Scientist: The target is the phage head-tail connector protein from Salimicrobium.

Target sequence: MEEQELVGEVMKRMQSNTEKHRDYIQTMVPDFLEIAEQQTNNSFHATMPRSVIQFIAGAIDHKLTVTPGVKSRSMGDVSYSYQTEYPKSLNKLLRPYKRVKLHG

Starting minibinder: SDWERPFRQNVNAARRVLAAYRTARAAGAPRSVIRELTRKLNIIRDFFRDRGADPAVPREARVVYRAYVRRIERALA

Folding the sequences together gives this model.
Amino acid sequence: MEEQELVGEVMKRMQSNTEKHRDYIQTMVPDFLEIAEQQTNNSFHATMPRSVIQFIAGAIDHKLTVTPGVKSRSMGDVSYSYQTEYPKSLNKLLRPYKRVKLHG
Amino acid sequence: SDWERPFRQNVNAARRVLAAYRTARAAGAPRSVIRELTRKLNIIRDFFRDRGADPAVPREARVVYRAYVRRIERALA
């Protein structure tokens, strides 16, 4: 999947104002793809699973919602944390695609 | 489905190392060869045990991962 096609697919799955944040999203997509590839010991350039696209989208959404001026979104969301790089609950999206790593 | 390729790669790795271990044991291979193959089997067993218990992993794959954990444990016993 071409990088610009991937950016488009990520934006389709985001909750944030993607047009406002287009440059940031374009910058962060390859970074979170690299994180996904490192976490799974895998490469997604030939085959891009939908769950990996959702991982990238969710991770960037989180980064956009934890800007320094945002403390809470509502009364019901008081457990929200600003210190996480991305929510660890997203790791489940990657788990089926993990490859065993044997020191070689 | 997208998960099937990494699943097959994992199973193939386990199959190869398990066969190599059994062959090396039967042939009386040097201790260093047995230790290296044992190290790889321990890594695979732990990885497969984690995947076999993970509800994010498809059920069909979890069944196979758990079966290989038992095979590896039996071979190392």
């Amino acid at each position: 999947m071409e990088e610009q096609e991937l950016v488009g697919e990520v934006m389709k799955r985001m909750q944030s104002n993607t047009e406002k944040h287009r440059d940031y999203i374009q910058t962060m997509v390859p970074d979170f793809l690299e994180i996904a590839e490192q976490q799974t010991n895998n490469s997604f350039h030939a085959t891009m699973p939908r769950s990996v696209i959702q991982f990238i989208a969710g991770a960037i959404d989180h980064k956009l919602t934890v800007t320094p001026g945002v403390k809470s979104r509502s009364m019901g969301d008081v457990s929200y944390s600003y210190q996480t790089e991305y929510p660890k609950s997203l790791n489940k999206l990657l788990r089926p695609y993990k490859r065993v790593k044997l020191h070689g | 489905s997208d998960w099937e390729r990494p699943f097959r790669q994992n199973v193939n790795a386990a199959r190869r190392v398990l066969a190599a271990y059994r062959t090396a044991r039967a042939a009386g291979a040097p201790r260093s060869v047995i230790r290296e193959l044992t190290r790889k089997l321990n890594i695979i067993r732990d990885f497969f045990r984690d995947r076999g218990a993970d509800p994010a992993v498809p059920r069909e794959a979890r069944v196979v991962y758990r079966a290989y954990v038992r095979r590896i444990e039996r071979a190392l016993a």

Colleague: The structures and binding changes discussed here are computed predictions, not experimental observations.

Scientist: Trial 1 makes D2K, I44Y and F47Y. The binder's Asp2 rests against target Pro49 and Tyr97; on its second helix, Ile44 meets target Leu102 and Phe47 meets target Lys98, Arg99 and Val100. Is the set harmful or helpful?

Colleague: Very harmful, according to the prediction, so the starting design remains the parent sequence. No reliable bound arrangement emerges. The tyrosines may crowd the interface, but the charge reversal at position 2 could also contribute.

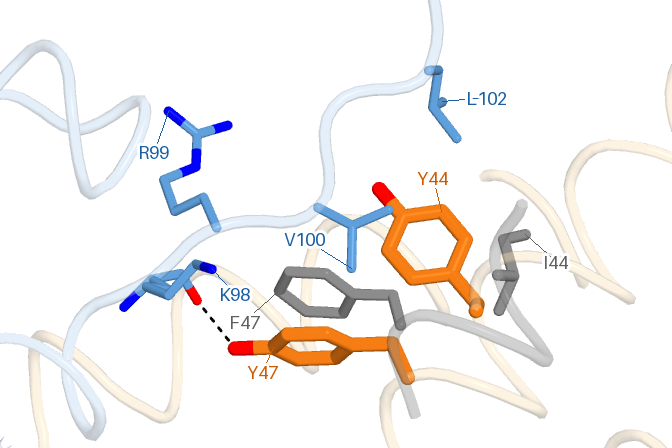
Binder replacements F47Y and I44Y, with old side chains in gray and new ones in orange, beside target Lys98, Arg99, Val100 and Leu102 in blue. In every panel, a dashed line is a polar contact in that particular model; the text follows the consensus of the predictions, so the two can differ.

Scientist: Trial 2 makes Q9E and V57Y. Gln9, on the binder's first helix, touches and hydrogen-bonds to target Arg99, while loop residue Val57 grazes target Arg95. Say whether this hurts or helps.

Colleague: It hurts predicted binding badly, leaving no trustworthy complex to inspect. Glutamate near arginine sounds attractive, but any benefit may be outweighed by the cost of burying a charge or fitting tyrosine into the loop.

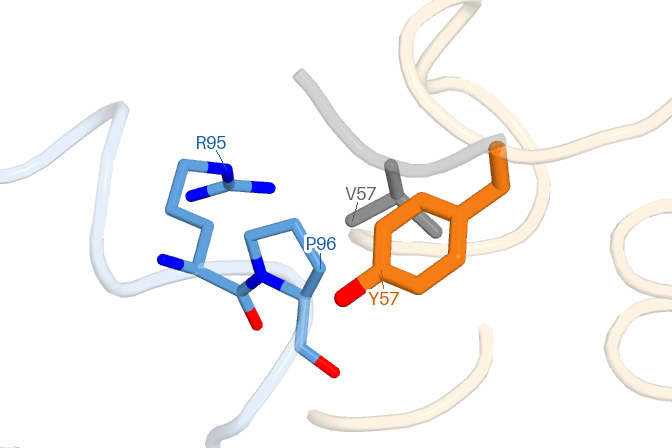
Binder replacement V57Y beside target Arg95 and Pro96.

Scientist: Trial 3 makes W3L, F47Q and A56Y. The binder's first-helix Trp3 leans on target Tyr97, Phe47 covers target Lys98 to Val100, and loop residue Ala56 meets target Lys92 and Arg95. Does this favor or disfavor binding?

Colleague: It strongly disfavors binding in the model, which cannot place the binder with confidence. Removing two aromatic rings probably costs packing, though Tyr56 may share the blame.

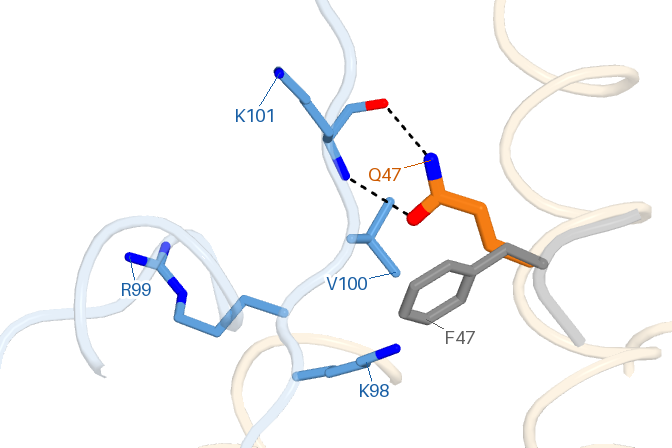
Binder replacement F47Q beside target Lys98, Arg99, Val100 and Lys101.

Scientist: Trial 4 makes K40Q, P55D and P58A. The binder's second-helix Lys40 brushes target Leu102 and His103. In its loop, Pro55 has no lasting contact and Pro58 touches target Pro96. Is this bad news for binding?

Colleague: No, the prediction is neutral, and the parent sequence stays. Gln40 still brushes Leu102, Asp55 and Ala58 make no lasting contact, and binder Arg51 gains a hydrogen bond to the backbone of target Arg95. The Pro58 contact seems dispensable, or its loss is offset.

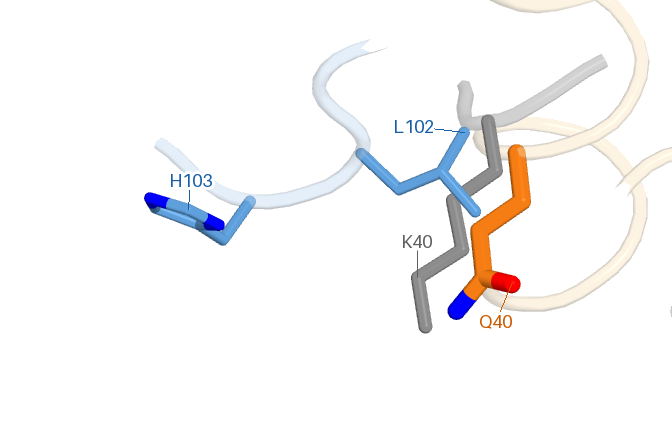
Binder replacement K40Q beside target Leu102 and His103.

Scientist: Trial 5 makes P6Q and A13L on the binder's first helix, where Pro6 sits against target Tyr97 and Ala13 just reaches target Val100. Should this variant bind worse than the parent sequence?

Colleague: Yes, it is expected to bind far worse, and no dependable complex forms. Losing proline's packing against the aromatic ring could matter, as could leucine's extra bulk.

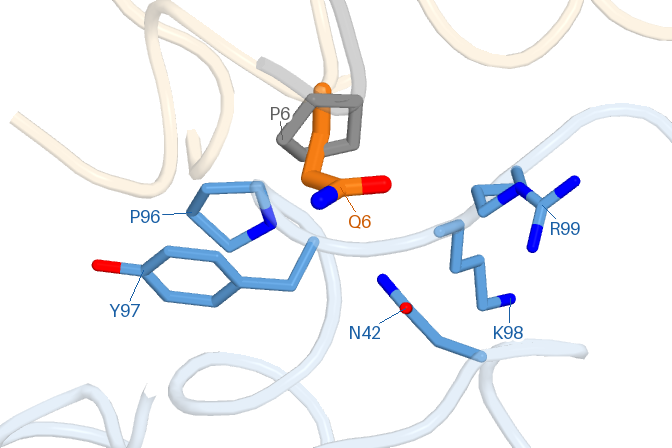
Binder replacement P6Q beside target Pro96, Tyr97, Lys98 and Arg99.

Scientist: Trial 6 pairs A13L with V57P. Binder Ala13 and Val57 only skim target Val100 and Arg95, respectively. Is this an improvement?

Colleague: No, a large predicted regression, with the binder's placement uncertain. A second loss with Leu13 casts suspicion on it, although proline could also distort the loop.

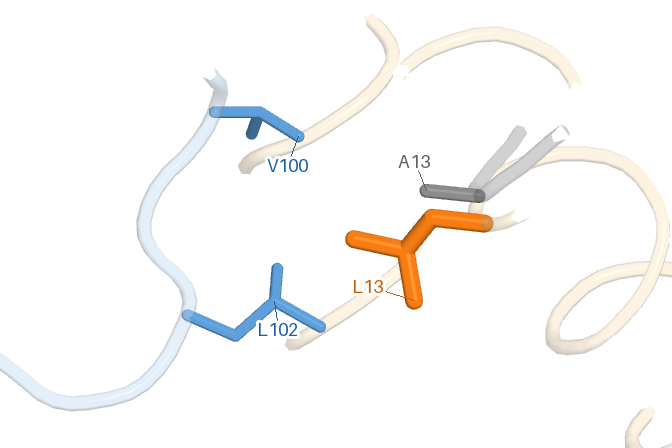
Binder replacement A13L beside target Val100 and Leu102.

Scientist: Trial 7 makes R39S and A56M. The binder's second-helix Arg39 hydrogen-bonds to the backbone of target His103, and Ala56 lies against target Lys92 and Arg95. Harmful or helpful?

Colleague: Neither, by the prediction, so neither replacement is kept. Ser39 loses the bond, while Met56 keeps alanine's contacts and adds target Pro96. Both effects may be small, or they may cancel.

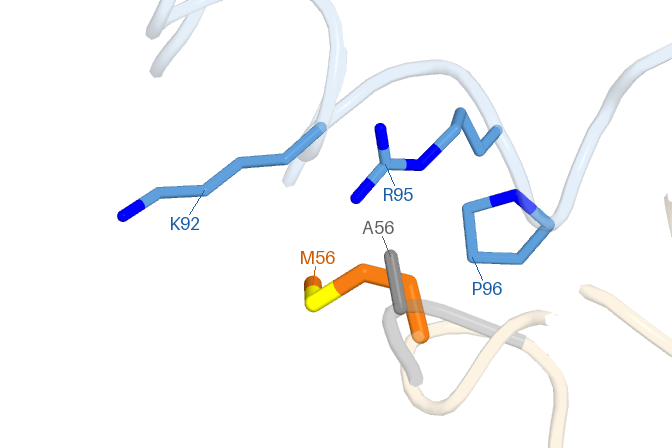
Binder replacement A56M beside target Lys92, Arg95 and Pro96.

Scientist: Trial 8 makes Q9F, A13V and R49Q. Binder Gln9 hydrogen-bonds to target Arg99, Ala13 grazes target Val100, and second-helix Arg49 has no stable target contact. Does this hurt or help?

Colleague: It helps predicted binding, and all three enter the parent sequence. Phe9 lies against Arg99 without the hydrogen bond, Val13 nestles against target Val100 and Leu102, and Gln49 stays unengaged. Binder Arg51 also bonds to the backbone of target Arg95. Valine plausibly fills a nonpolar gap, and aromatic rings pair well with arginine, but neither effect is isolated.

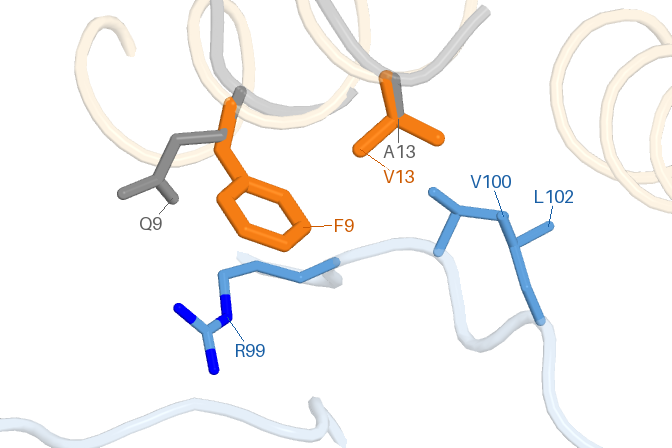
Binder replacements Q9F and A13V beside target Arg99, Val100 and Leu102.

Scientist: Trial 9 makes D2E and A56G in the binder's loops. Asp2 touches target Pro49 and Tyr97, and Ala56 touches target Lys92 and Arg95. Comment on whether this favors binding.

Colleague: It disfavors modelled binding. Glu2 keeps its contacts and adds a salt bridge to target Arg50, but Gly56 merely skims target Pro96, and binder Pro58 loses its packing there. Glycine, lacking a side chain, may loosen the loop.

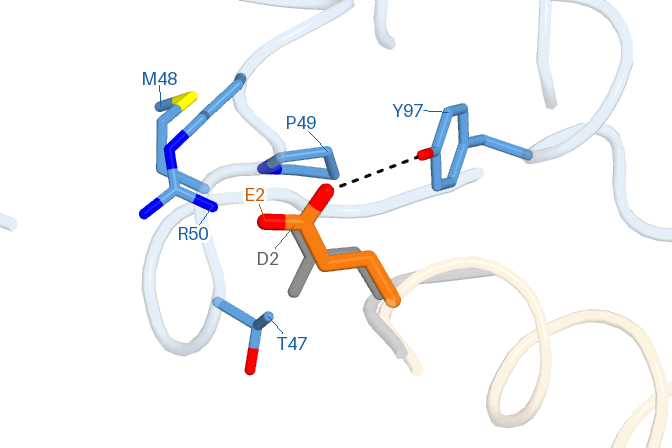
Binder replacement D2E beside target Pro49, Arg50 and Tyr97.

Scientist: Trial 10 makes D2N, V13L and V57A. Binder Asp2 meets target Pro49 and Tyr97, Val13 meets target Val100 and Leu102, and Val57 brushes target Arg95 and Pro96. Frankly, is this bad news?

Colleague: Yes, predicted binding suffers greatly. Leu13 keeps both partners, but Asn2 retains only Tyr97 and Ala57 disengages. Binder Trp3 and Ala56 lose target Tyr97 and Lys92, respectively, while binder Arg51 shifts from target Lys98 onto Arg95. Leucine may wedge the surfaces apart, which would fit its earlier losses, though it is never changed alone.

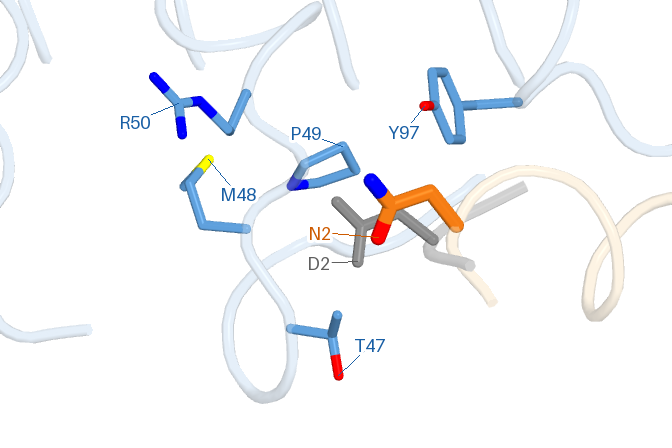
Binder replacement D2N beside target Pro49, Arg50 and Tyr97.

Scientist: Trial 11 makes D2H, F47Y and D54N. Binder Asp2 touches target Pro49 and Tyr97, Phe47 covers target Lys98 to Val100, and loop residue Asp54 forms a salt bridge with target Arg95. Should this bind worse than the parent sequence?

Colleague: Yes, far worse in the calculation, which finds no convincing complex. Asparagine cannot form the salt bridge, and tyrosine's hydroxyl may fit poorly, but the three effects cannot be separated.

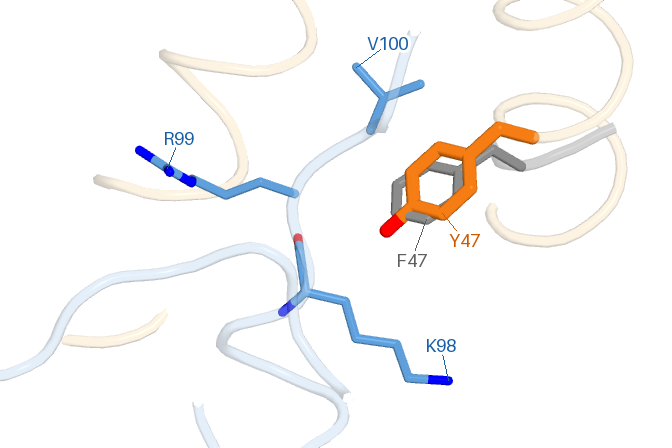
Binder replacement F47Y beside target Lys98, Arg99 and Val100.

Scientist: Trial 12 makes D2E and R25I. Binder Asp2 rests on target Pro49 and Tyr97, while first-helix Arg25 has no regular target partner. Does this represent an improvement?

Colleague: Yes, a predicted improvement, and both join the parent sequence. Glu2 keeps the packing and hydrogen-bonds to the backbone of target Arg50, although binder Arg51 loses its backbone bond. Glutamate's longer reach may help, which points to Gly56 as the problem in trial 9. Contacts do not explain any contribution from Ile25.

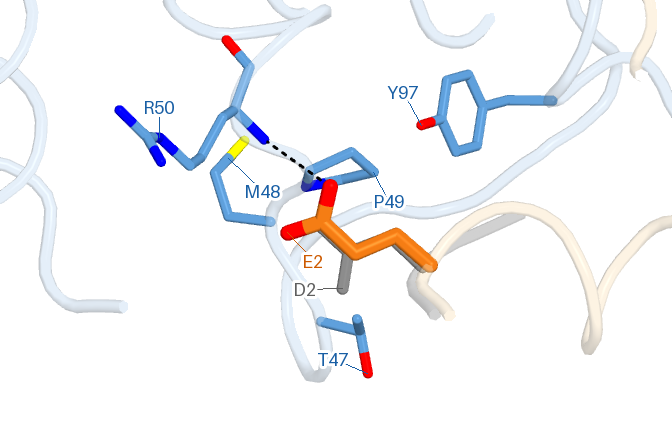
Binder replacement D2E beside target Met48, Pro49, Arg50 and Tyr97.

Scientist: Trial 13 makes F47L and D54N. Binder Phe47 lies across target Lys98 to Val100, and Asp54 pairs with target Arg95. Is that harmful or helpful?

Colleague: Severely harmful, the model suggests, with no credible docking. Leucine is nonpolar but may not replace the ring's broad face; losing aspartate's charge could equally be responsible.

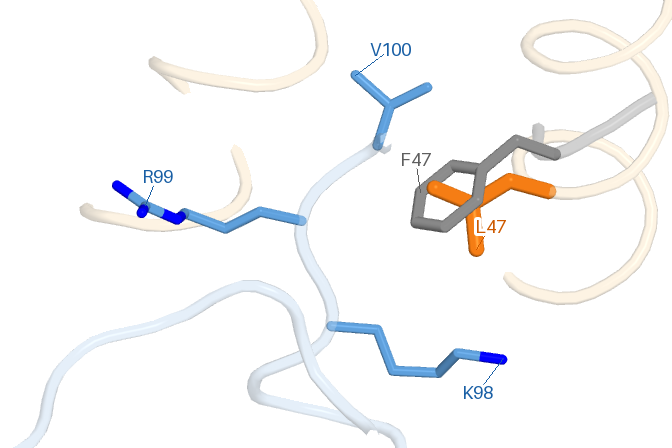
Binder replacement F47L beside target Lys98, Arg99 and Val100.

Scientist: Trial 14 makes only R51Q. Arg51, on the binder's second helix, sits near another positive charge, target Lys98. Say whether it hurts or helps.

Colleague: It helps computed binding and joins the parent sequence. Gln51 hydrogen-bonds to the backbone of target Arg95, and binder Val57 settles against that residue. Arginine can make the same bond, so the likelier benefit is relief from charge repulsion.

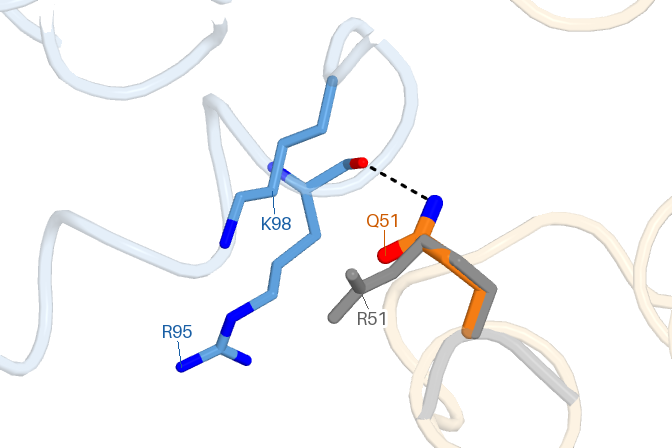
Binder replacement R51Q beside target Arg95 and Lys98.

Scientist: Trial 15 makes D54N and P58W in the binder's loop. Asp54 forms its salt bridge with target Arg95, and Pro58 rests on target Pro96. Does this favor or disfavor binding?

Colleague: It strongly disfavors predicted binding. Asn54 touches Arg95 without the bridge, and Trp58 finds no stable partner. Binder Asp50 bridges to Arg95 instead, but binder Glu2 loses its backbone bond and Trp3 its packing. Since alanine seems tolerated at 58, the lost charge or tryptophan's bulk is a likelier cause than the missing proline.

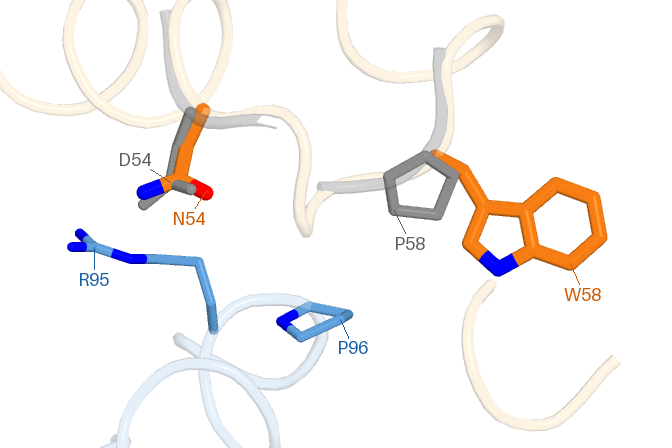
Binder replacements D54N and P58W beside target Arg95 and Pro96.

Scientist: Trial 16 makes E2W and A56G. Binder Glu2 touches target Pro49 and Tyr97 and now holds target Arg50 by both a backbone bond and a salt bridge. Binder Ala56 meets target Lys92 and Arg95. Bad news for binding?

Colleague: Yes, predicted binding falls sharply. Trp2 touches target Thr47, Pro49 and Tyr97 but releases Arg50, and Gly56 only grazes target Pro96. Binder Trp3, Val57 and Pro58 lose their packing, suggesting that both regions are disturbed.

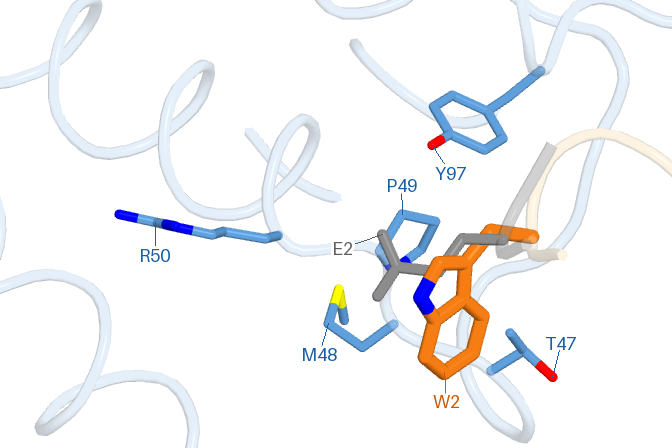
Binder replacement E2W beside target Thr47, Pro49, Arg50 and Tyr97.

Scientist: Trial 17 makes R5L on the binder's first helix, where Arg5 just reaches target Thr47. Should it bind worse than the parent sequence?

Colleague: No, it is expected to bind about the same, and it is not kept. Leu5 touches Thr47 just as lightly, so this position probably contributes little.

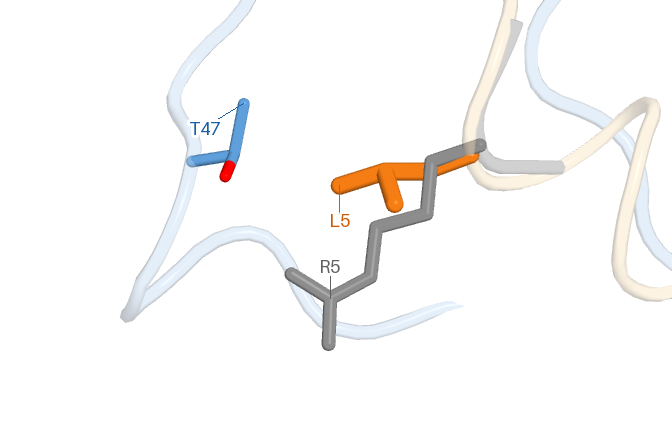
Binder replacement R5L beside target Thr47.

Scientist: Trial 18 makes E2Q and V17A. Binder Glu2 engages target Pro49, Arg50 and Tyr97, and first-helix Val17 skims target Leu102. Is this an improvement?

Colleague: No, predicted binding is neither better nor worse, and the parent sequence stands. Gln2 keeps the packing and backbone bond without the salt bridge, while Ala17 loses contact. Reach and hydrogen bonding may matter more than charge at position 2.

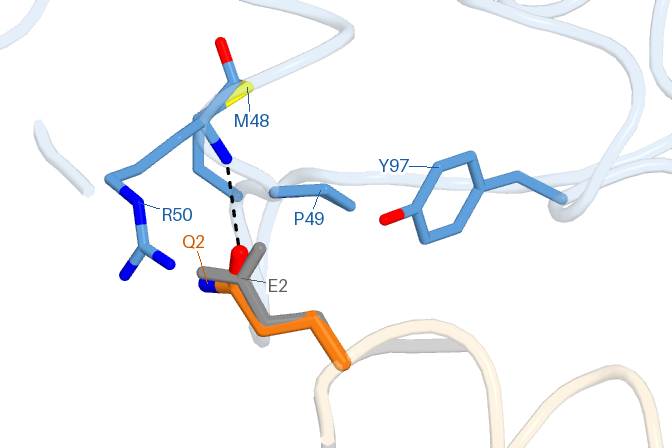
Binder replacement E2Q beside target Met48, Pro49, Arg50 and Tyr97.

Scientist: Which design is best overall?

Colleague: The one from trial 14, carrying D2E, Q9F, A13V, R25I, R49Q and R51Q. It is predicted to bind far better than the start, with a confidently modelled interface.

Final sequence: SEWERPFRFNVNVARRVLAAYRTAIAAGAPRSVIRELTRKLNIIRDFFQDQGADPAVPREARVVYRAYVRRIERALA

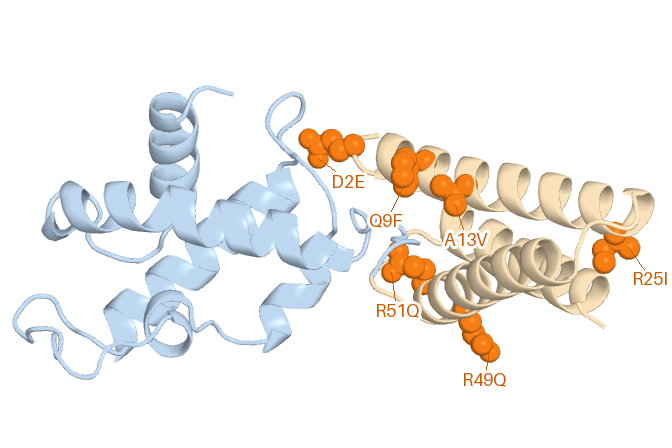
The whole final complex, with the target in pale blue, the binder in pale orange and side chains that differ from the start as orange spheres.

Scientist: What does this target want from a binder?

Colleague: The predictions favor close, mostly nonpolar packing along the target's loop from Tyr97 to Leu102. Binder Trp3 and Pro6 meet Tyr97, Phe9 and Phe47 lie against Arg99, and Val13, Ile43 and Ile44 gather at Leu102. Binder Asn10, never varied, hydrogen-bonds to that loop's backbone. Around this core, they favor glutamate or glutamine at binder position 2, neutral glutamine at 51, aspartate at 54 facing target Arg95, and alanine or methionine at 56.

They disfavor arginine at 51, beside target Lys98. They also argue against replacing binder Phe47, neutralizing Asp54, or using leucine at 13 or glycine at 56, although those warnings come from combined replacements.